The target was holo-[acyl-carrier-protein] synthase from an unclassified Candidatus Omnitrophota bacterium: MKILQGIDLVKISRMEAAIKRGGKRFLERVFSKAERKYCSGKRMMFEHYAARFAAKEALIKATGIRLKKGQRLAEIEVRHEKTGKPFLSLTTAMRRAARLDARDRVELSIAHEREYAIANVVIVKPR

The starting binder was a nanobody, numbered here sequentially along its chain: QVQLQESGGGLVQAGGSLRLSCAASGSTNVFYRWDWDRQAPGKQRELVATIRLLVSPEYADSVKGRFTISRDNAKNTVYLQMNSLKPEDTAVYYCNALDIFGEGEPEEYWGQGTQVTVSS

Folding the sequences together gives this model.
Amino acid sequence: MKILQGIDLVKISRMEAAIKRGGKRFLERVFSKAERKYCSGKRMMFEHYAARFAAKEALIKATGIRLKKGQRLAEIEVRHEKTGKPFLSLTTAMRRAARLDARDRVELSIAHEREYAIANVVIVKPR
Amino acid sequence: QVQLQESGGGLVQAGGSLRLSCAASGSTNVFYRWDWDRQAPGKQRELVATIRLLVSPEYADSVKGRFTISRDNAKNTVYLQMNSLKPEDTAVYYCNALDIFGEGEPEEYWGQGTQVTVSS
Repeated sequence: MKILQGIDLVKISRMEAAIKRGGKRFLERVFSKAERKYCSGKRMMFEHYAARFAAKEALIKATGIRLKKGQRLAEIEVRHEKTGKPFLSLTTAMRRAARLDARDRVELSIAHEREYAIANVVIVKPR
Repeated sequence: QVQLQESGGGLVQAGGSLRLSCAASGSTNVFYRWDWDRQAPGKQRELVATIRLLVSPEYADSVKGRFTISRDNAKNTVYLQMNSLKPEDTAVYYCNALDIFGEGEPEEYWGQGTQVTVSS
């Protein structure tokens, strides 16, 4: 059994500034359509964007993947179960790049306060 | 088009310091990621340091505590401050940038490399 982990902390005001500077292109490259619809519908939208960004970066730290040309952060998607529990959904291409197969478990936890969002990713590889 | 130009390499005695720079021309975008890689003769290229947008820098274990990566977005430039240099740090150092915010598909750029030689 092998355990991988990553954690990332994002200052929400820096996420707000990045979105305002980069606009629609930044949002589309970093966040999936579903993520943008969810976050932009929130009154505290930048907290939610920062949390999704932290989750994507935590996965990158856990897997050690170096994004290459043609790859986008939006391919690492934060989704929610009906209970509200967040989980990561990756495109097939991104799973392959991250060397994650069907037996690997990817667990996500997110928290945010007014200044910061934090995400933790734990990956359990049975072999 | 985007070009990366490294500078600051050279010959230095063990224990010395060097500061590498890598400047991008042909773009005003803030790049998502800057990396410094190095390749010693007969060795595979290895990641030395990385800085991603909104993320704290990360380092290879062999250089942690001695090297510092930083960026100046206004100058579209990345730096590598190398302190307490060892003969094992001798290599060609390459900068790399990933642009995910340009109009086209995400693009990756590489510099030509700069030689760092640390004598004992």

The site was largely helical and rich in arginine and lysine. Its helices supplied R21, R25, R29 and K61, the acidic E57, and nonpolar residues including M15, F26, F53 and L73, while R66 through R72 lay in a loop.

In the nanobody, Y32 of CDR1 and R52 of CDR2 both met target E57, and D35 and D37 formed salt bridges with target R66. The CDR3 backbone hydrogen-bonded to target R29 and G70. All structures here were computed, so every effect on binding is a prediction, not a measurement. Each design was made from the best one so far, called the template.

The modeled complex suggested that E103S, in CDR3, left binding about where it was. The glutamate had formed a salt bridge with target R25, whereas the serine hydrogen-bonded through its backbone to target R29. Either the salt bridge contributed little or the new bond made up for it. The starting design remained the template.

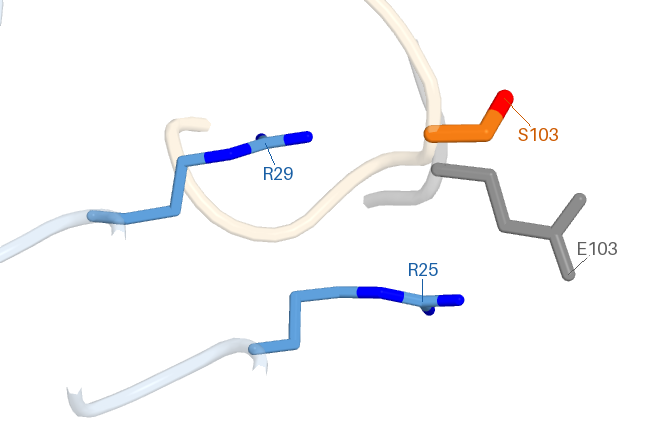
E103S is shown with target R25 and R29, with the old side chain in gray, the new one in orange and target residues in blue. Only one of the repeated predictions is pictured each time, with dashes for its possible hydrogen bonds; the description keeps to bonds found in a majority of the models.

For the L98R+F101Y design, binding was predicted to be far worse. In the template's CDR3, L98 rested against target L67, and F101 against target F26 and V30. The mutant could not be placed reliably, so its contacts were unknown. A charge and a hydroxyl may have suited these nonpolar surfaces poorly, but their effects could not be separated. Neither mutation was kept.

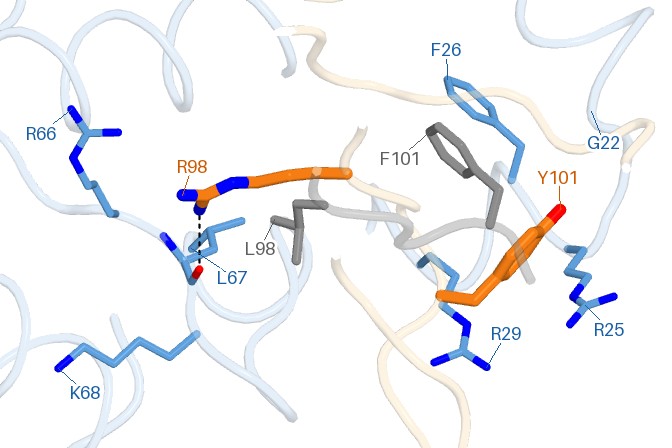
L98R+F101Y is shown among target residues including F26, R29, L67 and K68.

Y32F, in CDR1, amounted to a large predicted setback. The tyrosine had lain against target E57 and L73 and hydrogen-bonded to E57. Phenylalanine touched target F53 and L73 but, lacking the hydroxyl, lost that bond. New packing of binder V30 on target R21 and binder R52 on target E57 did not compensate. The hydroxyl therefore seemed important, and Y32 stayed.

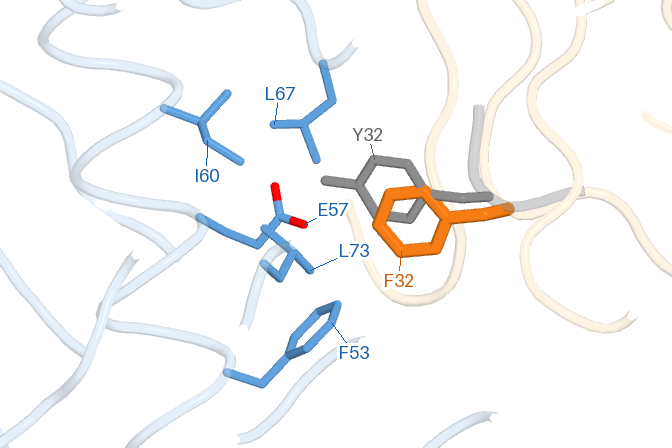
Y32F is shown with target F53, E57, I60, L67 and L73.

With Y32G+E108D, the binder was expected to rank far below the template, and the pair was dropped. No dependable binding arrangement emerged. Glycine removed the ring and hydroxyl that had met target E57 and L73, while aspartate shortened a CDR3 side chain that had leaned on target K69. Given Y32F, losing the tyrosine was a plausible cause, although E108D could also have contributed.

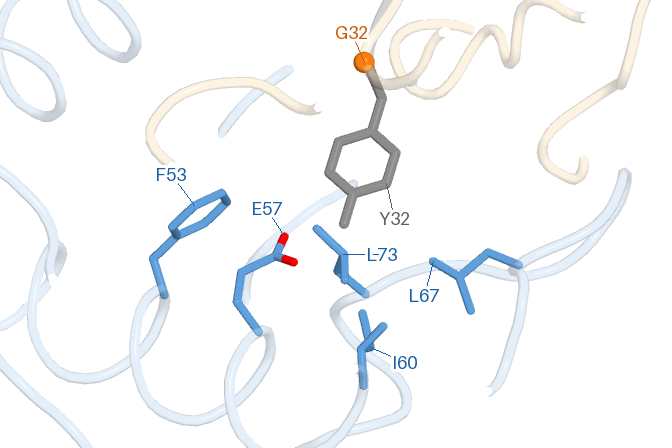
Y32G is laid onto the template's pose, near target F53, E57 and L73.

After R52M+G102D, the predicted affinity was far lower, and the binder's position on the target was uncertain. Neutral methionine could not reproduce the salt bridge between binder R52 and target E57. In CDR3, aspartate added a charged side chain where the glycine backbone had bonded to target R29. Either change might have been responsible, and both were discarded.

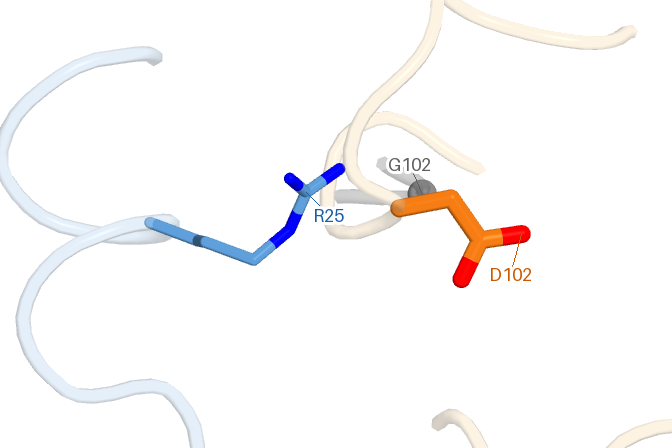
G102D is shown beside target R25.

The computed verdict on I100D, in CDR3, was that it destabilized binding. Both isoleucine and aspartate made a backbone hydrogen bond to target R29, so the contacts did not explain the loss. One possibility was that the short carboxylate gave up surrounding water without finding a partner in return. The template was unchanged.

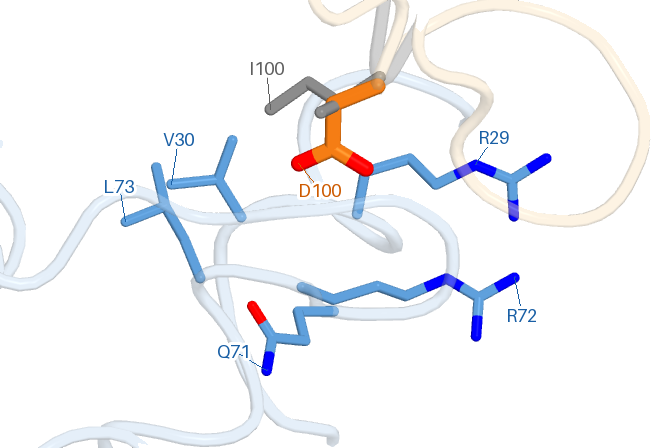
I100D is shown with target R29, V30, Q71, R72 and L73.

Modeling indicated that L54F, in CDR2, loosened binding relative to the template. Leucine had nestled against target R14, M15 and F53. Phenylalanine kept those neighbors and reached target A18 as well, so touching more of the target did not ensure a better fit. The rigid, flat ring may have matched this surface less well than leucine, which was retained.

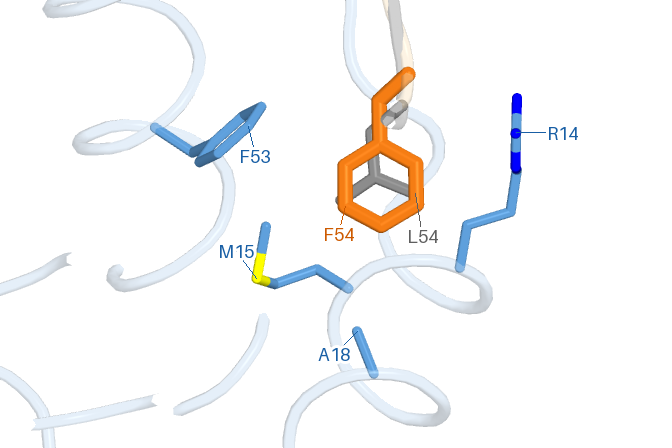
L54F is shown with target R14, M15, A18 and F53.

For L98V, the modeled interface bound far worse, and the mutation was rejected. The CDR3 leucine had packed against target L67, which the shorter valine only grazed. Binder Y32 picked up a contact with that target leucine without rescuing the design. Since valine is also nonpolar, the position appeared to need leucine's reach as well as its hydrophobicity.

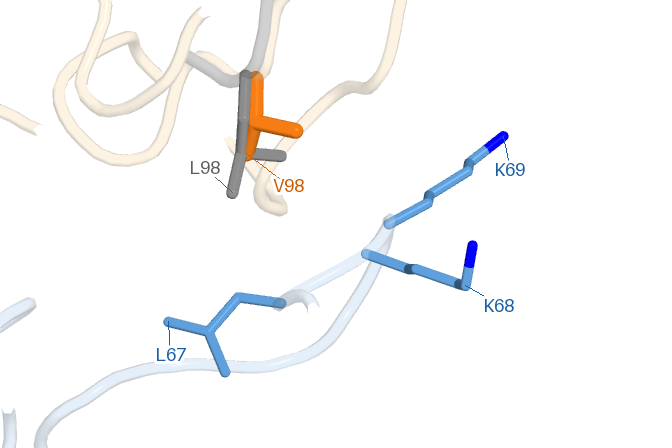
L98V is shown with target L67, K68 and K69.

With L53I, the binder was predicted to rank alongside the template. This CDR2 leucine had only brushed target F26 and F53, and isoleucine brushed F53 alone. Moving a branch within such a lightly engaged side chain probably changed little at the interface. L53 stayed in place.

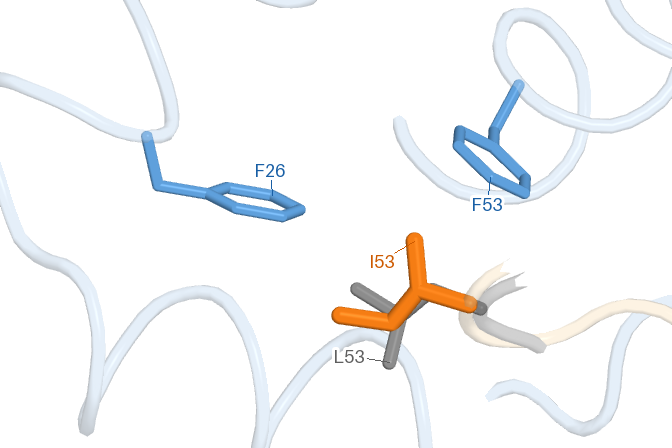
Binder L53I is shown with target F26 and F53.

After V30E+G102T, the computed affinity was higher. In CDR1, binder V30 had scarcely reached target R21, whereas the longer, negatively charged glutamate formed a salt bridge with it. In CDR3, threonine preserved the backbone hydrogen bond that glycine had made to target R29.

The new charge pair was the more visible explanation, but threonine might also have helped by limiting the loop's flexibility. Neither mutation was tried alone, so the gain belonged to the pair. This design became the template.

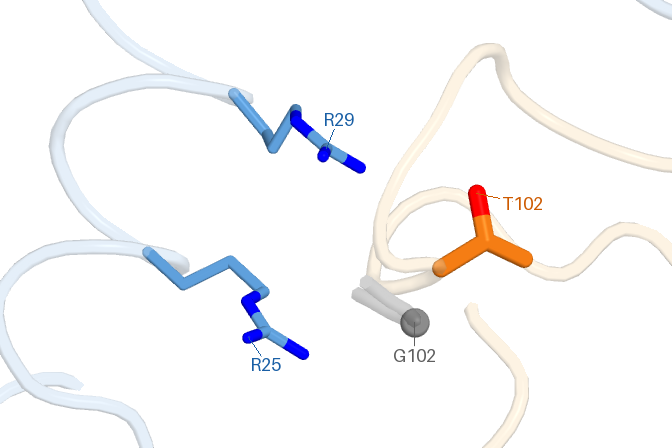
G102T is shown with target R25 and R29.

L54I+F101L was judged strongly destabilizing in the modeled complex. In CDR2, isoleucine kept leucine's contacts with target R14, M15 and F53, adding packing on V10 and a backbone hydrogen bond to R14. Nearby, binder R52 gained a salt bridge to target D8, which binder V55 also touched.

In CDR3, leucine still met target F26 but lost the backbone bond that F101 made to target R25 in this template. Binder E103 also lost its backbone bond to target R29. Poorer seating of CDR3 may have outweighed the CDR2 gains, although neither mutation could be blamed alone. Both were dropped.

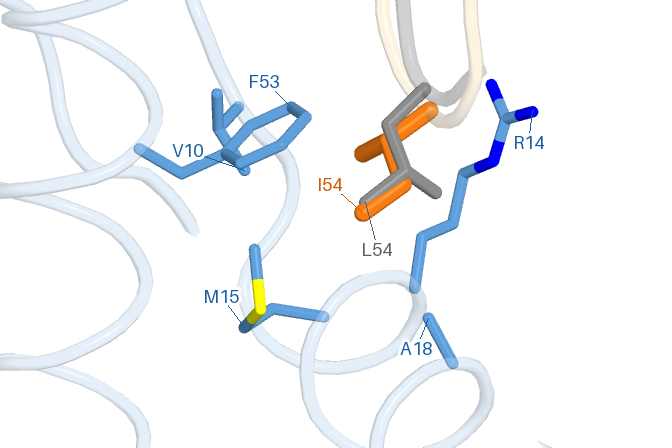
L54I is shown with target V10, R14, M15, A18 and F53.

The modeled complex suggested that I100Q tightened binding. Glutamine retained the backbone hydrogen bond to target R29 and used its side chain to bond to the backbone of target Q71 and L73. Packing also spread along CDR3: F101 met target V30, E103 met target R25, and P106 met target Q71.

A glutamine amide can both donate and accept hydrogen bonds, and it reaches farther than aspartate without carrying a charge. That probably explained why these polar replacements fared so differently. I100Q joined V30E+G102T in the template.

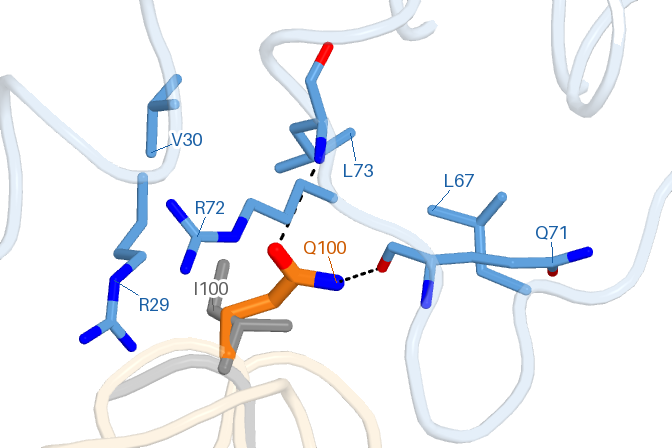
I100Q is shown among target residues including R29, Q71 and L73.

For the E105D design, predicted binding was essentially no different. Glutamate and aspartate at this CDR3 position each formed a salt bridge with target R72. The long, flexible arginine could presumably accommodate either length of acid. With no clear gain, the template kept E105.

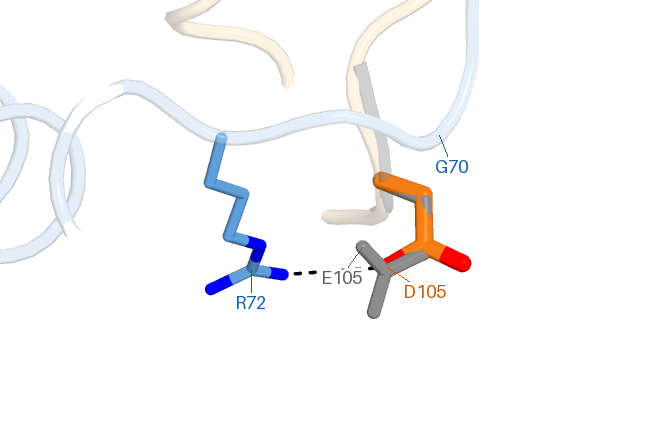
E105D is shown with target G70 and R72.

R52E was a large setback in the prediction and was not carried forward. The CDR2 arginine had paired with target E57, and the mutant yielded no trustworthy complex. Reversing the charge probably replaced attraction with repulsion, and the result was consistent with the earlier design containing R52M. Even on a largely basic site, an added acid had to suit its immediate neighbor.

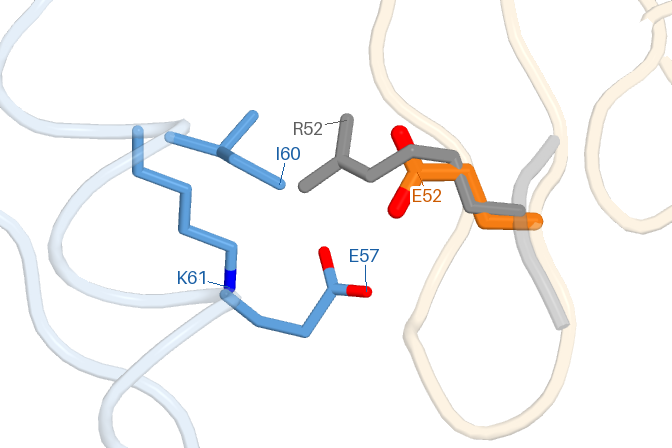
R52E is laid onto the template's pose, near target E57, I60 and K61.

With Y32R+F101W, the binder was expected to fall far below the template, and its placement was unresolved. Arginine replaced the tyrosine that had engaged target E57 and L73. Tryptophan enlarged a ring that had fitted against target F26, R29 and V30. Lost tyrosine contacts, crowding in CDR3 or both could have accounted for the result. Neither mutation was adopted.

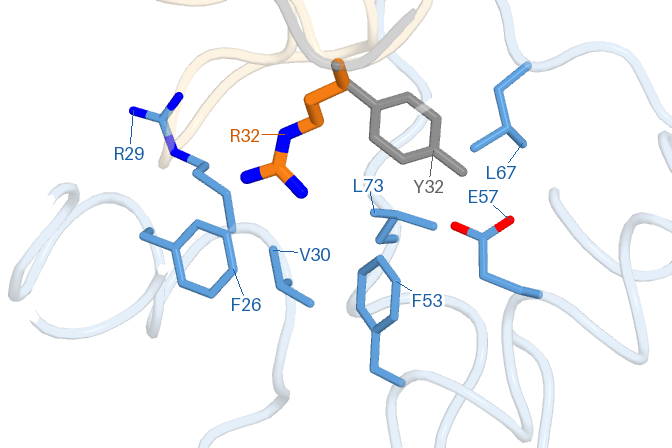
Y32R is laid onto the template's pose, among target residues including F53, E57 and L73.

After E58Q+E108H, the predicted affinity was far lower. In CDR2, glutamine still lay against target K61, while in CDR3, histidine almost lost the contact that glutamate had made with target K69. Each mutation removed a negative charge beside a lysine, which may have weakened the attraction.

Other contacts shifted too. Binder G104 gained a backbone bond to target R72, and binder E107 a salt bridge to target K69. However, binder Y32 and L98 stopped packing against target E57 and K68, respectively, and binder Q100 lost its backbone bond to target R29. The loss could not be assigned to either mutation, and the template stood.

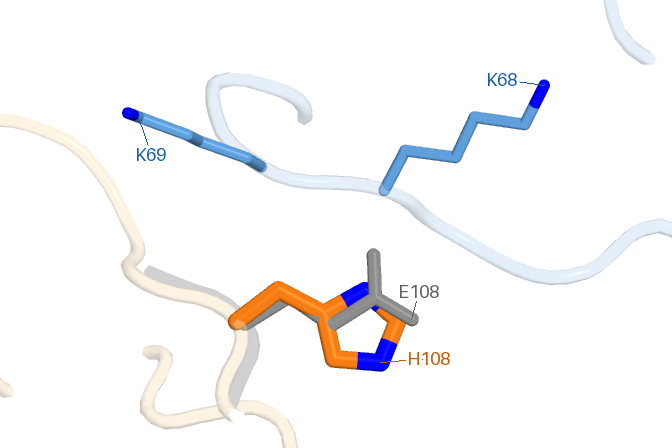
E108H is shown with target K68 and K69.

The best design overall carried V30E+I100Q+G102T and was predicted to bind far better than the start, with a confidently modeled interface: QVQLQESGGGLVQAGGSLRLSCAASGSTNEFYRWDWDRQAPGKQRELVATIRLLVSPEYADSVKGRFTISRDNAKNTVYLQMNSLKPEDTAVYYCNALDQFTEGEPEEYWGQGTQVTVSS

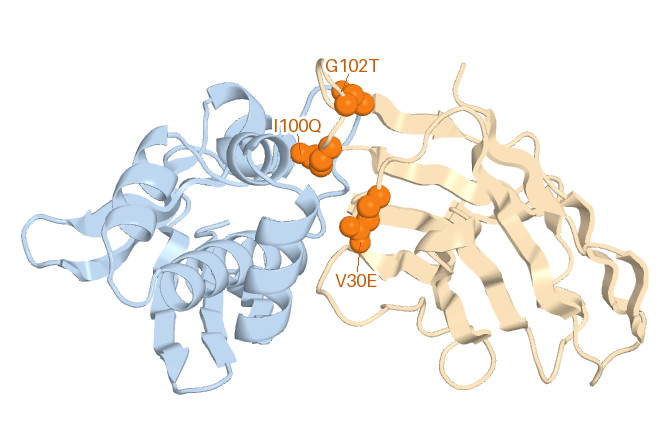
The whole final complex is shown with the target in pale blue, the binder in pale orange and the side chains that differ from the start as orange spheres.

Taken together, the predictions favored a binder that met target E57 with a tyrosine at position 32 and an arginine at 52. They preferred leucine at 98, long enough to reach target L67, and leucine at 54 against target R14, M15 and F53. Binder F101 covered target F26 and V30, although its replacements were only examined alongside other mutations.

Around that core, the favored binder had a neutral amide at 100 to bond with the target's backbone, and a CDR3 backbone positioned against target R29. Glutamate at 30, facing target R21, was favored together with threonine at 102. Binder D35 and D37 paired with target R66 but were never varied. There was latitude for isoleucine at binder position 53, serine at 103 and aspartate at 105.

The changes to avoid in the binder, according to the predictions, were removing the hydroxyl at 32, placing an acid at 52 or aspartate at 100, shortening 98, enlarging 54 to phenylalanine, and giving up the acids at 58 and 108 together. The models favored acids where they could face the target's basic side chains, a positive charge opposite its E57, and nonpolar side chains sized to fit each patch.